A binder for this site on the CheW-like domain-containing protein of Neosynechococcus sphagnicola had to cover nonpolar side chains while accommodating the exposed backbone groups and charged loops beside them. All structures and outcomes here were computed, so each change in binding reflects a model's assessment of the interface and was never measured.

Target sequence: MSQDFFYVYLRHSVKMVLPLDRTSEVISLQRGDICPIPGVAASLLGVVNQRGKLLWVLDLSDLLALPAFTTSPGLQDQLTLVVLADTAPTVGQMAVGQSERQLGCVVSALKGILPLEPDQFRGLPQKLSAASKAFLSGMAVIEKSPAAVLNVDAVLAAL

Starting binder: SIEELYEKVLKILLDAFENGGLISDEALRILKETIEELKKEANNAEEARFIRRFARLVRSKRRDVRSGLVSNLTREEGLEEWRRQR

Backbone model:
């Protein structure tokens, strides 16, 4: 059966899909709203206060070791975040002390929501970087072009 | 040391990640105390800038970081809003 995915671009027009049922919202913010935290990996841009909750912000392009642009980003640059989450909690379980991890993930562009069939998925190529192998679960073929499939659990566990 | 204070902040922020972004009243009190200690330890503009920004983040609990950031948008509404801002 098909499953729905957010279809996004990362830096350098790298294509990625994120499981739709592992996303809770989309956020637009300025880079200057993110408070950098000393002592963390460069891909963790910092934290924001989202409706009274702390939300860590991760740059997916940096996580996958995509080349940076030579120009430093400005504090007024608009960022698009897709918020990853554990699966939606069962009603009542959250009220009994269960927590749901959430992580704001910067993408370069949102392109749409696509249903993907199981036969569109492929295993990982052998020639990917260690970072890509750690955080991707596979590849998907979309209109004859490959897109990376994000391993949401691996990303959440890396914090 | 300032490094020990940074580690204290980081531990609380990572614990909050495991707890849905929530910070207990006790952890919040510790963060506020740690901010005051950081102010005493800061030796350069970079450290002072972090302290200022972090203190603002800790106190900003009633609304989104910016008024235009709000997105409990549905998936479809999020895509349309993003398209309109291009």
């Amino acid at each position: 059966m098909s499953q729905d995915f957010f279809y996004v671009y990362l830096r350098h027009s790298v294509k990625m899909v994120l499981p739709l049922d592992r996303t809770s919202e989309v956020i637009s913010l300025q880079r200057g709203d993110i408070c950098p935290i000393p002592g963390v990996a460069a891909s963790l841009l910092g934290v924001v206060n989202q409706r009274g909750k702390l939300l860590w912000v991760l740059d997916l392009s940096d996580l996958l070791a995509l080349p940076a642009f030579t120009t430093s980003p400005g504090l007024q640059d608009q960022l698009t975040l897709v918020v990853l989450a554990d699966t939606a909690p069962t009603v009542g379980q959250m009220a009994v002390g269960q927590s749901e991890r959430q992580l704001g993930c910067v993408v370069s562009a949102l392109k749409g929501i696509l249903p993907l069939e199981p036969d569109q998925f492929r295993g990982l190529p052998q020639k990917l970087s260690a970072a890509s192998k750690a955080f991707l679960s596979g590849m998907a073929v979309i209109e004859k072009s490959p897109a990376a499939v994000l391993n949401v659990d691996a990303v959440l566990a890396a914090l | 040391s300032i490094e020990e204070l940074y580690e204290k902040v980081l531990k609380i922020l990572l614990d909050a990640f495991e707890n849905g972004g929530l910070i207990s009243d006790e952890a919040l009190r510790i963060l506020k105390e740690t901010i005051e200690e950081l102010k005493k330890e800061a030796n350069n503009a970079e450290e002072a800038r972090f302290i200022r920004r972090f203190a603002r983040l800790v106190r900003s609990k009633r609304r989104d970081v910016r008024s235009g950031l709000v997105s409990n948008l549905t998936r479809e509404e999020g895509l349309e809003e993003w398209r309109r801002q291009r």

Initially, the binder's first helix set Leu10, Leu13, Leu14 and Phe17 around target Trp56. Its third helix laid Phe50 and Phe54 against target Cys35 and Ile37, and its fourth reached target Leu110 and Ile113. Each step altered the incumbent, the best design so far.

Step 1 changed binder Lys61 to Ile, Asp64 to Leu and Leu73 to Arg, and ranked better. On the third helix, Lys61 and Asp64 had only grazed the target, whereas Ile61 rested on target Asn49 and Leu64 on target Arg51. Loop position 73 made no lasting contact either way. Closer nonpolar packing may have helped, although the binder also shifted position. This variant became the incumbent.

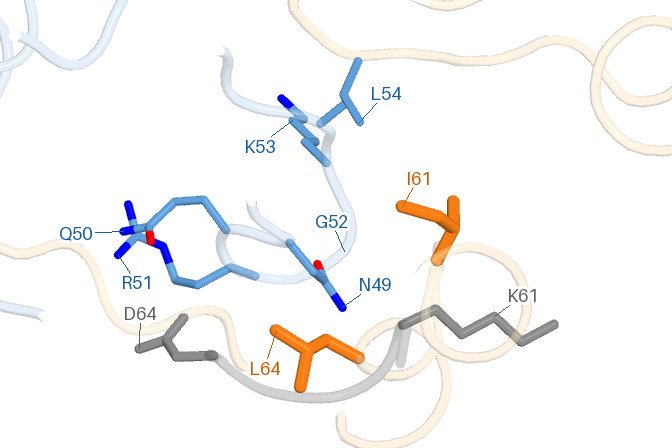
Lys61 to Ile and Asp64 to Leu near target Asn49 and Arg51, with old side chains gray, new ones orange and target residues blue. Dashes in these pictures mark polar contacts in a single prediction; only those that persist from model to model count as bonds in the text.

In step 2, Leu10 to Pro, Phe50 to Pro and Arg75 to Asp were predicted to be very harmful. Position 10 lost target Trp56, position 50 lost target Cys35, Ile37 and Pro38, and the binder moved. Position 75, already disengaged in the incumbent, stayed so. Proline lacks the amide hydrogen that helices rely on, so distortion probably compounded the lost packing.

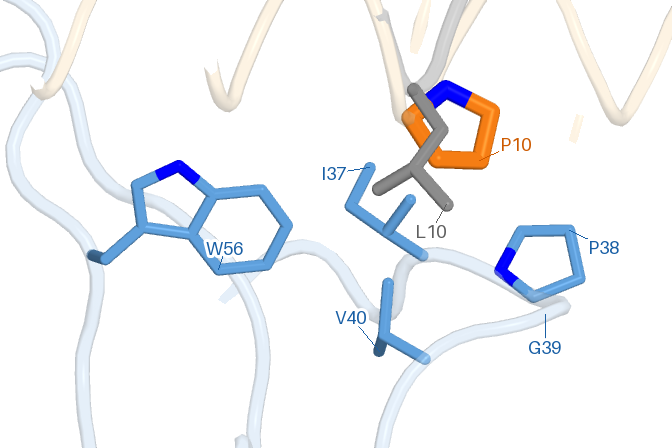
Leu10 to Pro beside target Ile37, Val40 and Trp56.

Step 3 combined Glu18 to Gln, Ser71 to Asp and Arg75 to Glu, and was predicted to be helpful. Where loop residue Ser71 had no regular partner, Asp71 formed a salt bridge and a backbone hydrogen bond with target Arg51. Glu75 met target Ser24, while Gln18 eased away from target Arg101. Charge pairing offered a plausible explanation, but no change was isolated. All three were carried forward.

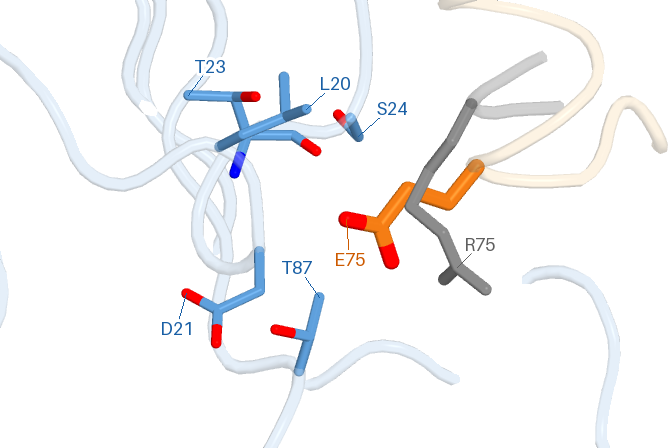
Arg75 to Glu near target Thr23 and Ser24, with the old binder overlaid on the new pose.

With Gly21 to Gln, Leu57 to Met and Glu75 to His, step 4 ranked worse. Gln21 kept the loop's backbone bond to target Leu54 and added a hydrogen bond to target Gln50, and His75 bonded to target Gln102. However, target Asn49 lost both its packing with binder position 57 and its bond to binder Ser60. The new polar contacts may not have repaid those losses.

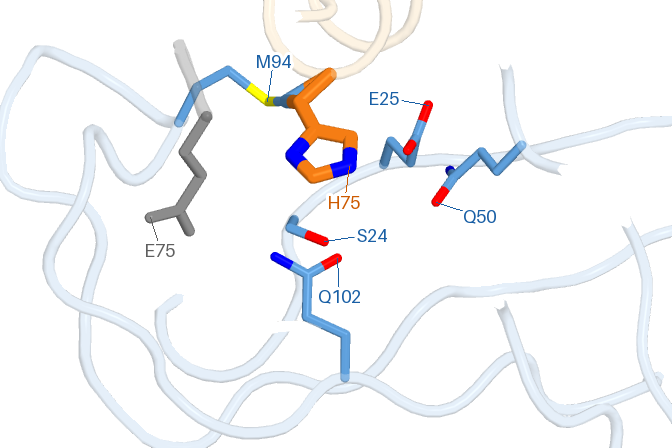
Glu75 to His near target Ser24 and Gln102, with the old binder overlaid on the new pose.

Step 5 tried Leu64 to Asp, Asp71 to Ser and Glu75 to Arg, and ranked about level, leaving the incumbent in place. The salt bridge to target Arg51 disappeared, though the backbone bond survived. Asp64 hydrogen-bonded to target Asn49 and Gly52, and Arg75 to the backbone of target Leu20, perhaps in compensation. Since this variant differed from the start only by Ile61 and Arg73, that pair appeared sufficient for the predicted gain.

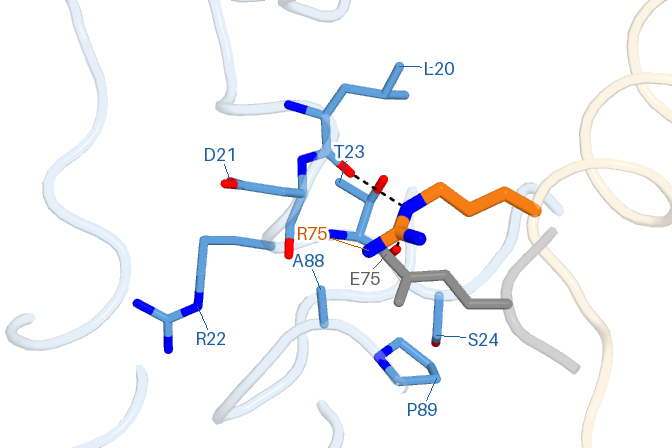
Glu75 to Arg near target Leu20 and Ser24, with the old binder overlaid on the new pose.

Leu64 to Glu, Asp71 to Glu and Glu75 to Gln, in step 6, were predicted to be harmless but were not kept. Despite retaining its charge, the longer Glu71 lost its bonds to target Arg51. New hydrogen bonds may have offset this: Glu64 reached target Asn49 and Gly52, and Gln75 the backbone of target Leu20 and Thr23.

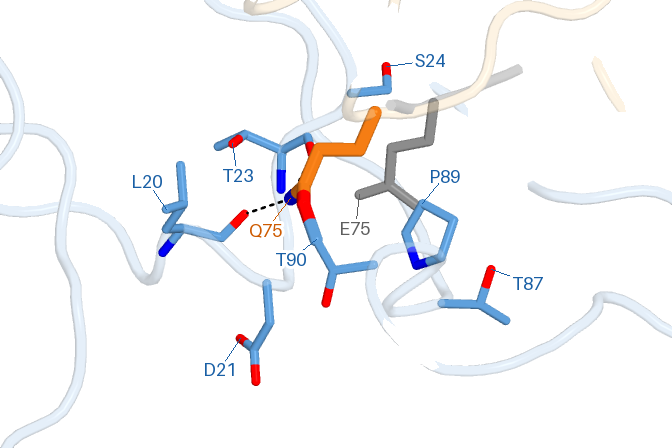
Glu75 to Gln beside target Leu20, Thr23 and Ser24.

Step 7 introduced Leu10 to Pro, Leu13 to Lys and Phe54 to Tyr, and ranked far worse. The binder could not be placed reliably, so its new contacts were unknown. Both leucines had lain against target Trp56, and Phe54 against target Cys35 and Ile37. A disrupted helix, a buried charge or an unpaired hydroxyl could each have spoiled this nonpolar fit.

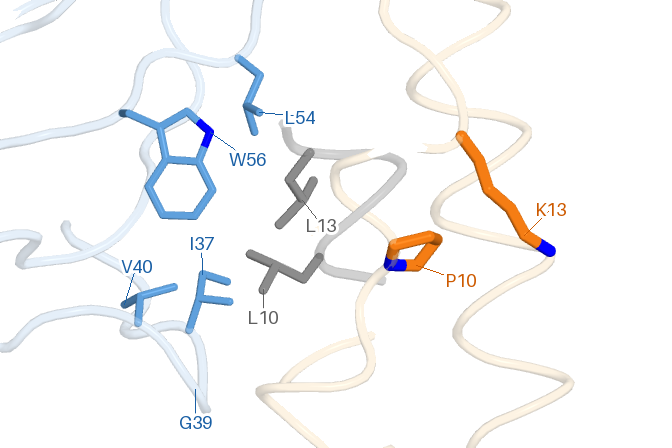
Leu13 to Lys and Leu10 to Pro near target Leu54 and Trp56, superimposed on the incumbent's pose.

Step 8, comprising Phe17 to Ile, Gly21 to Glu and Trp82 to Phe, was predicted to be severely harmful. No dependable arrangement emerged. Phe17 had spanned target Trp56, Arg101, Gln102, Leu156 and Leu159, a reach that the shorter, branched isoleucine probably lacked. Disturbing the bond from Gly21 to target Leu54, or the packing of Trp82 around target Phe6, might also have contributed.

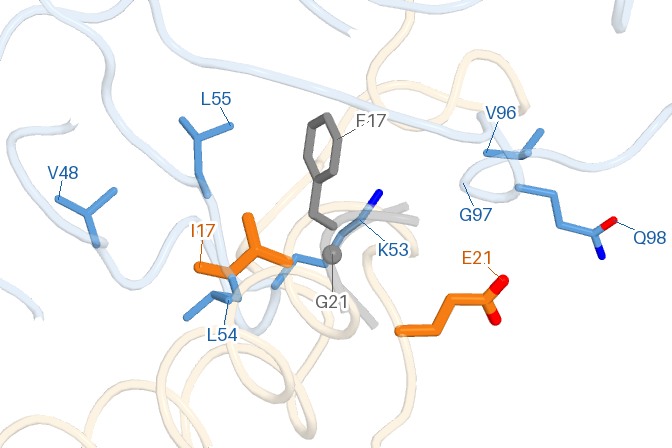
Phe17 to Ile and Gly21 to Glu near target Lys53 and Leu54, superimposed on the incumbent's pose.

In step 9, Arg53 to Phe, Gly78 to Asp and Trp82 to Met left the ranking essentially unchanged, and the incumbent stayed. Binder Arg53 had hydrogen-bonded to the backbone of target Gly32 and Ile34; the phenyl ring instead lay along target Asp33 through Pro36, possibly an even trade. On the fourth helix, neither Asp78 nor Met82 held the target, suggesting that the tryptophan's broad contact was dispensable.

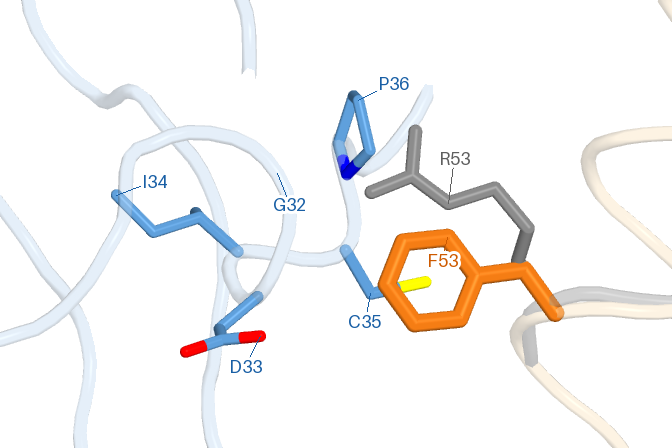
Arg53 to Phe beside target Gly32 through Pro36.

Step 10 made Asp71 to Ser, Leu79 to Ser and Trp82 to Ala, a set predicted to be harmless and not adopted. Position 71 released target Arg51, position 79 left target Ser24, and position 82 gave up target Phe6, Val26, Leu110, Gly112 and Ile113. Shedding so much without penalty implied that the predicted binding rested mainly elsewhere.

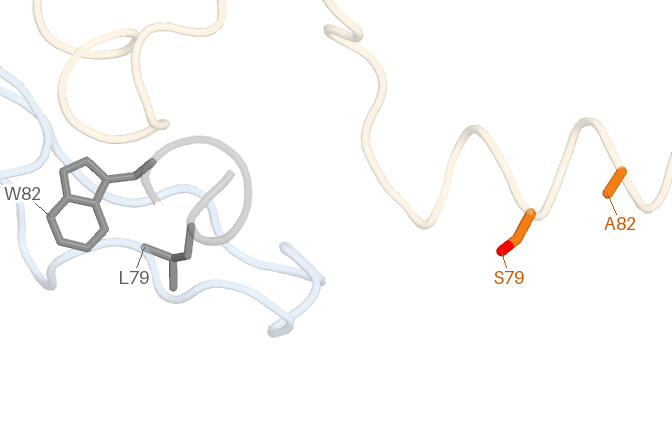
Trp82 to Ala and Leu79 to Ser, with the old binder overlaid on the new pose and no target residue near enough to draw.

Ala16 to Glu, Gly20 to Ser and Glu75 to Ala ranked far worse in step 11. The binder's placement became uncertain. Ala16 had sat against target Leu54, a poor neighbor for a carboxylate, and Gly20 had bonded backbone to backbone with target Glu100, perhaps in a shape that favored glycine. Both seemed likelier causes than position 75, which had tolerated other residues.

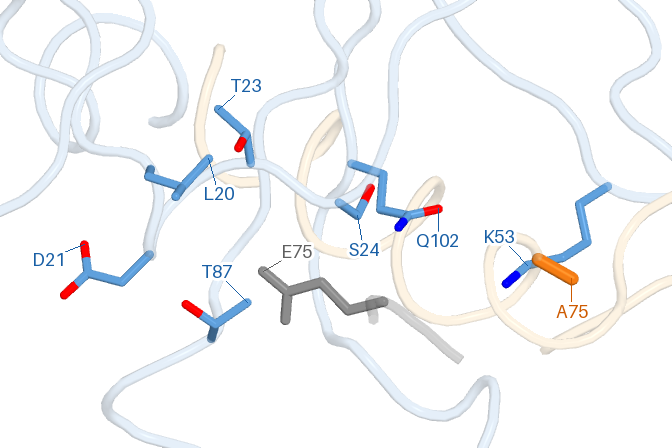
Glu75 to Ala near target Thr23 and Ser24, superimposed on the incumbent's pose.

Step 12 brought Asn19 to His, Gly20 to Pro and Phe54 to Met, and was predicted to be strongly harmful. The modelled complex was too uncertain to read. Asn19 had merely brushed target Ser99, but proline could have bent the loop away from target Glu100, and methionine removed a ring from target Cys35 and Ile37. Their shares could not be separated.

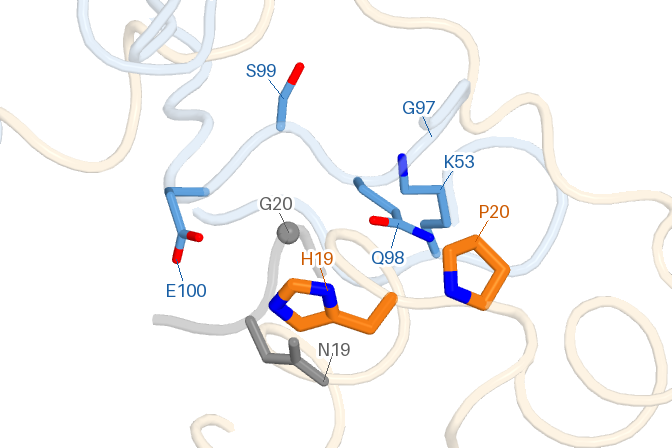
Gly20 to Pro and Asn19 to His near target Ser99 and Glu100, superimposed on the incumbent's pose.

For step 13, Phe17 to Val, Ile23 to Val and Glu75 to Lys ranked worse. Val17 retained target Trp56 and Arg101 but no longer reached target Gln102, Leu156 or Leu159, and Val23 only skimmed target Leu54. Lys75 gained a bond to the backbone of target Asp21. The smaller side chains probably left the nonpolar surface underfilled.

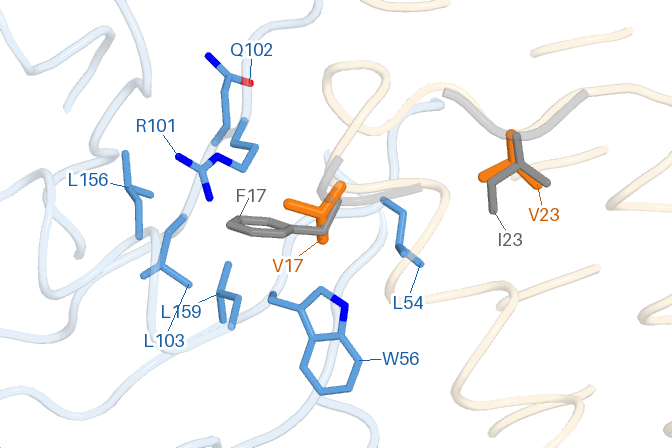
Phe17 to Val and Ile23 to Val among target Leu54, Trp56, Leu156 and Leu159.

Step 14 tested Asn19 to Ile, Leu57 to Phe and Asn72 to His, and roughly tied with the incumbent, which was retained. Ile19 settled on target Ser99, while His72 remained unengaged. Phe57 kept target Val47, Val48 and Asn49 and added target Leu54. Binder Ala16 meanwhile lost that same leucine, and binder Phe50 lost target Cys35, so packing seemed merely redistributed.

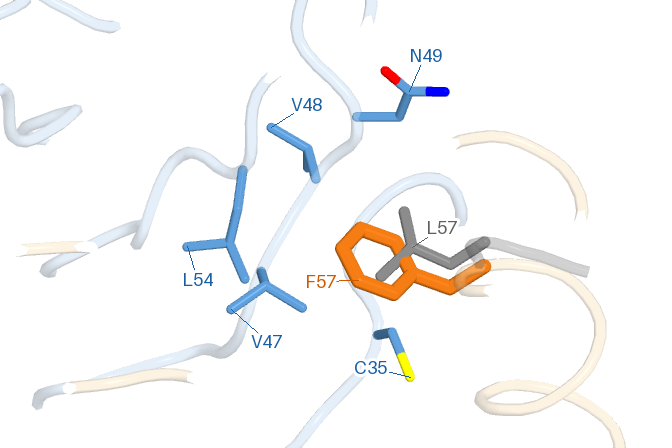
Leu57 to Phe beside target Val47, Val48, Asn49 and Leu54.

In step 15, Leu10 to Phe, Ser60 to Thr and Arg73 to Glu ranked far worse. Phe10 still met target Val40 and Trp56, Thr60 still bonded to target Asn49, and Glu73 removed a like charge near target Arg51. Yet the binder shifted, separating its Leu14, Ile23 and Leu57 from target Trp56, Leu54 and Asn49, respectively. Added bulk may have pried the surfaces apart.

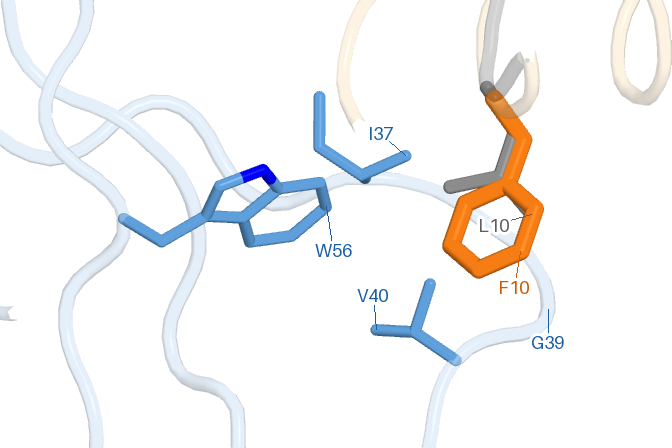
Leu10 to Phe beside target Val40 and Trp56.

Step 16 applied Arg53 to Lys, Leu69 to Tyr and Trp82 to His, and was predicted to be harmless without displacing the incumbent. The lysine, also a hydrogen-bond donor, preserved the bonds to the backbone of target Gly32 and Ile34. Tyr69 leaned on target Arg51, which leucine had scarcely reached, and position 82 again lost its contacts at no evident cost.

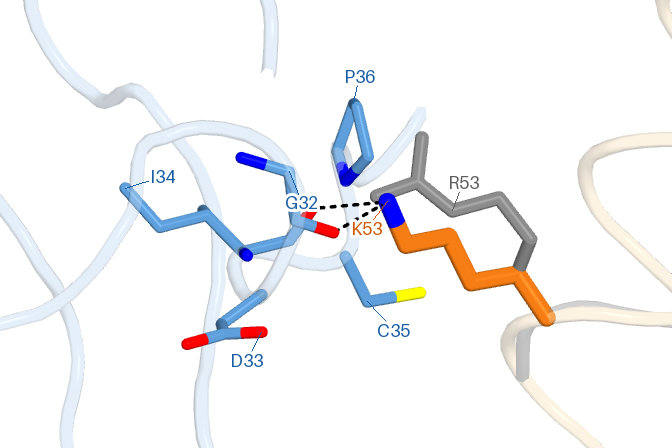
Arg53 to Lys beside target Gly32, Ile34 and Cys35.

Tyr6 to Phe, Gly20 to Asp and Leu79 to Phe, in step 17, were predicted to be very harmful. Phe6 stayed on target Pro38, while Phe79 left target Ser24. Asp20 gained a salt bridge to target Lys53 but lost the backbone bond to target Glu100, and some packing on target Cys35 and Gly52 also went. Loop rearrangement was a plausible cause, as every variant replacing Gly20 fell sharply, though always alongside other changes.

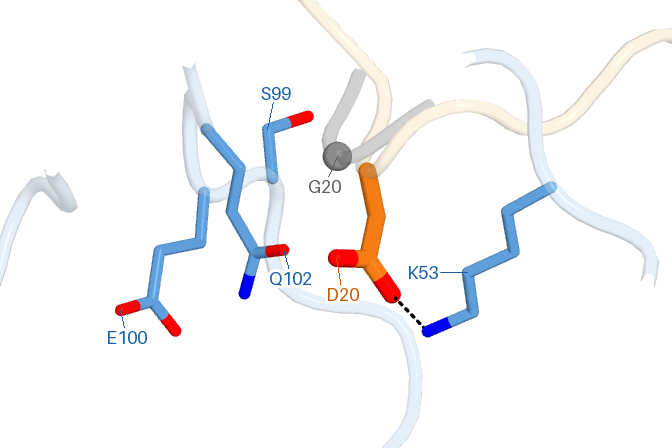
Gly20 to Asp near target Lys53 and Glu100.

The best design was the incumbent from step 3, which ranked far better than the start and had a confidently predicted interface. It carried Glu18 to Gln, Lys61 to Ile, Asp64 to Leu, Ser71 to Asp, Leu73 to Arg and Arg75 to Glu.

Final binder: SIEELYEKVLKILLDAFQNGGLISDEALRILKETIEELKKEANNAEEARFIRRFARLVRSIRRLVRSGLVDNRTEEEGLEEWRRQR

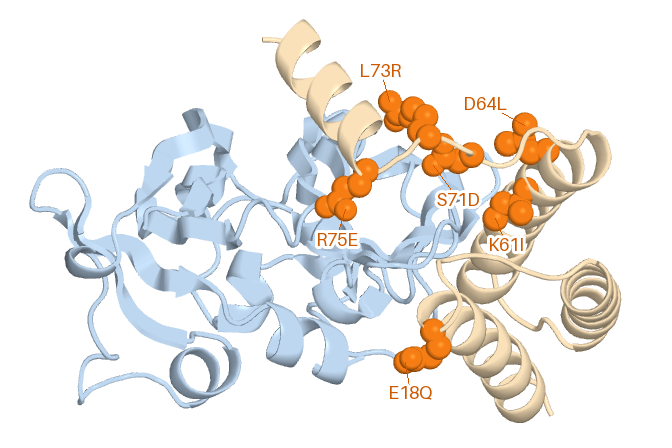
The final complex, with the target pale blue, the binder pale orange and side chains that differ from the start as orange spheres.

Although changes always came in groups, the predictions favored a closely fitted nonpolar center. Binder Leu10, Leu13, Leu14 and a large ring at 17 surrounded target Trp56, Ala16 and Ile23 covered target Leu54, and Phe50 and Phe54 covered target Cys35 and Ile37. They also favored glycines at binder positions 20 and 21, pairing with the target backbone, and Ile61 against target Asn49, introduced together with Arg73.

Elsewhere the binder had more freedom: position 53 accepted a donor or a ring, 57 accepted Leu or Phe, and 64 accepted Leu or an acid, while the Asp71 salt bridge and Trp82 appeared optional. The predictions argued against proline in the contacting helices, charge within the nonpolar center, extra bulk at 10, smaller side chains at 17 and 23, and replacing Gly20.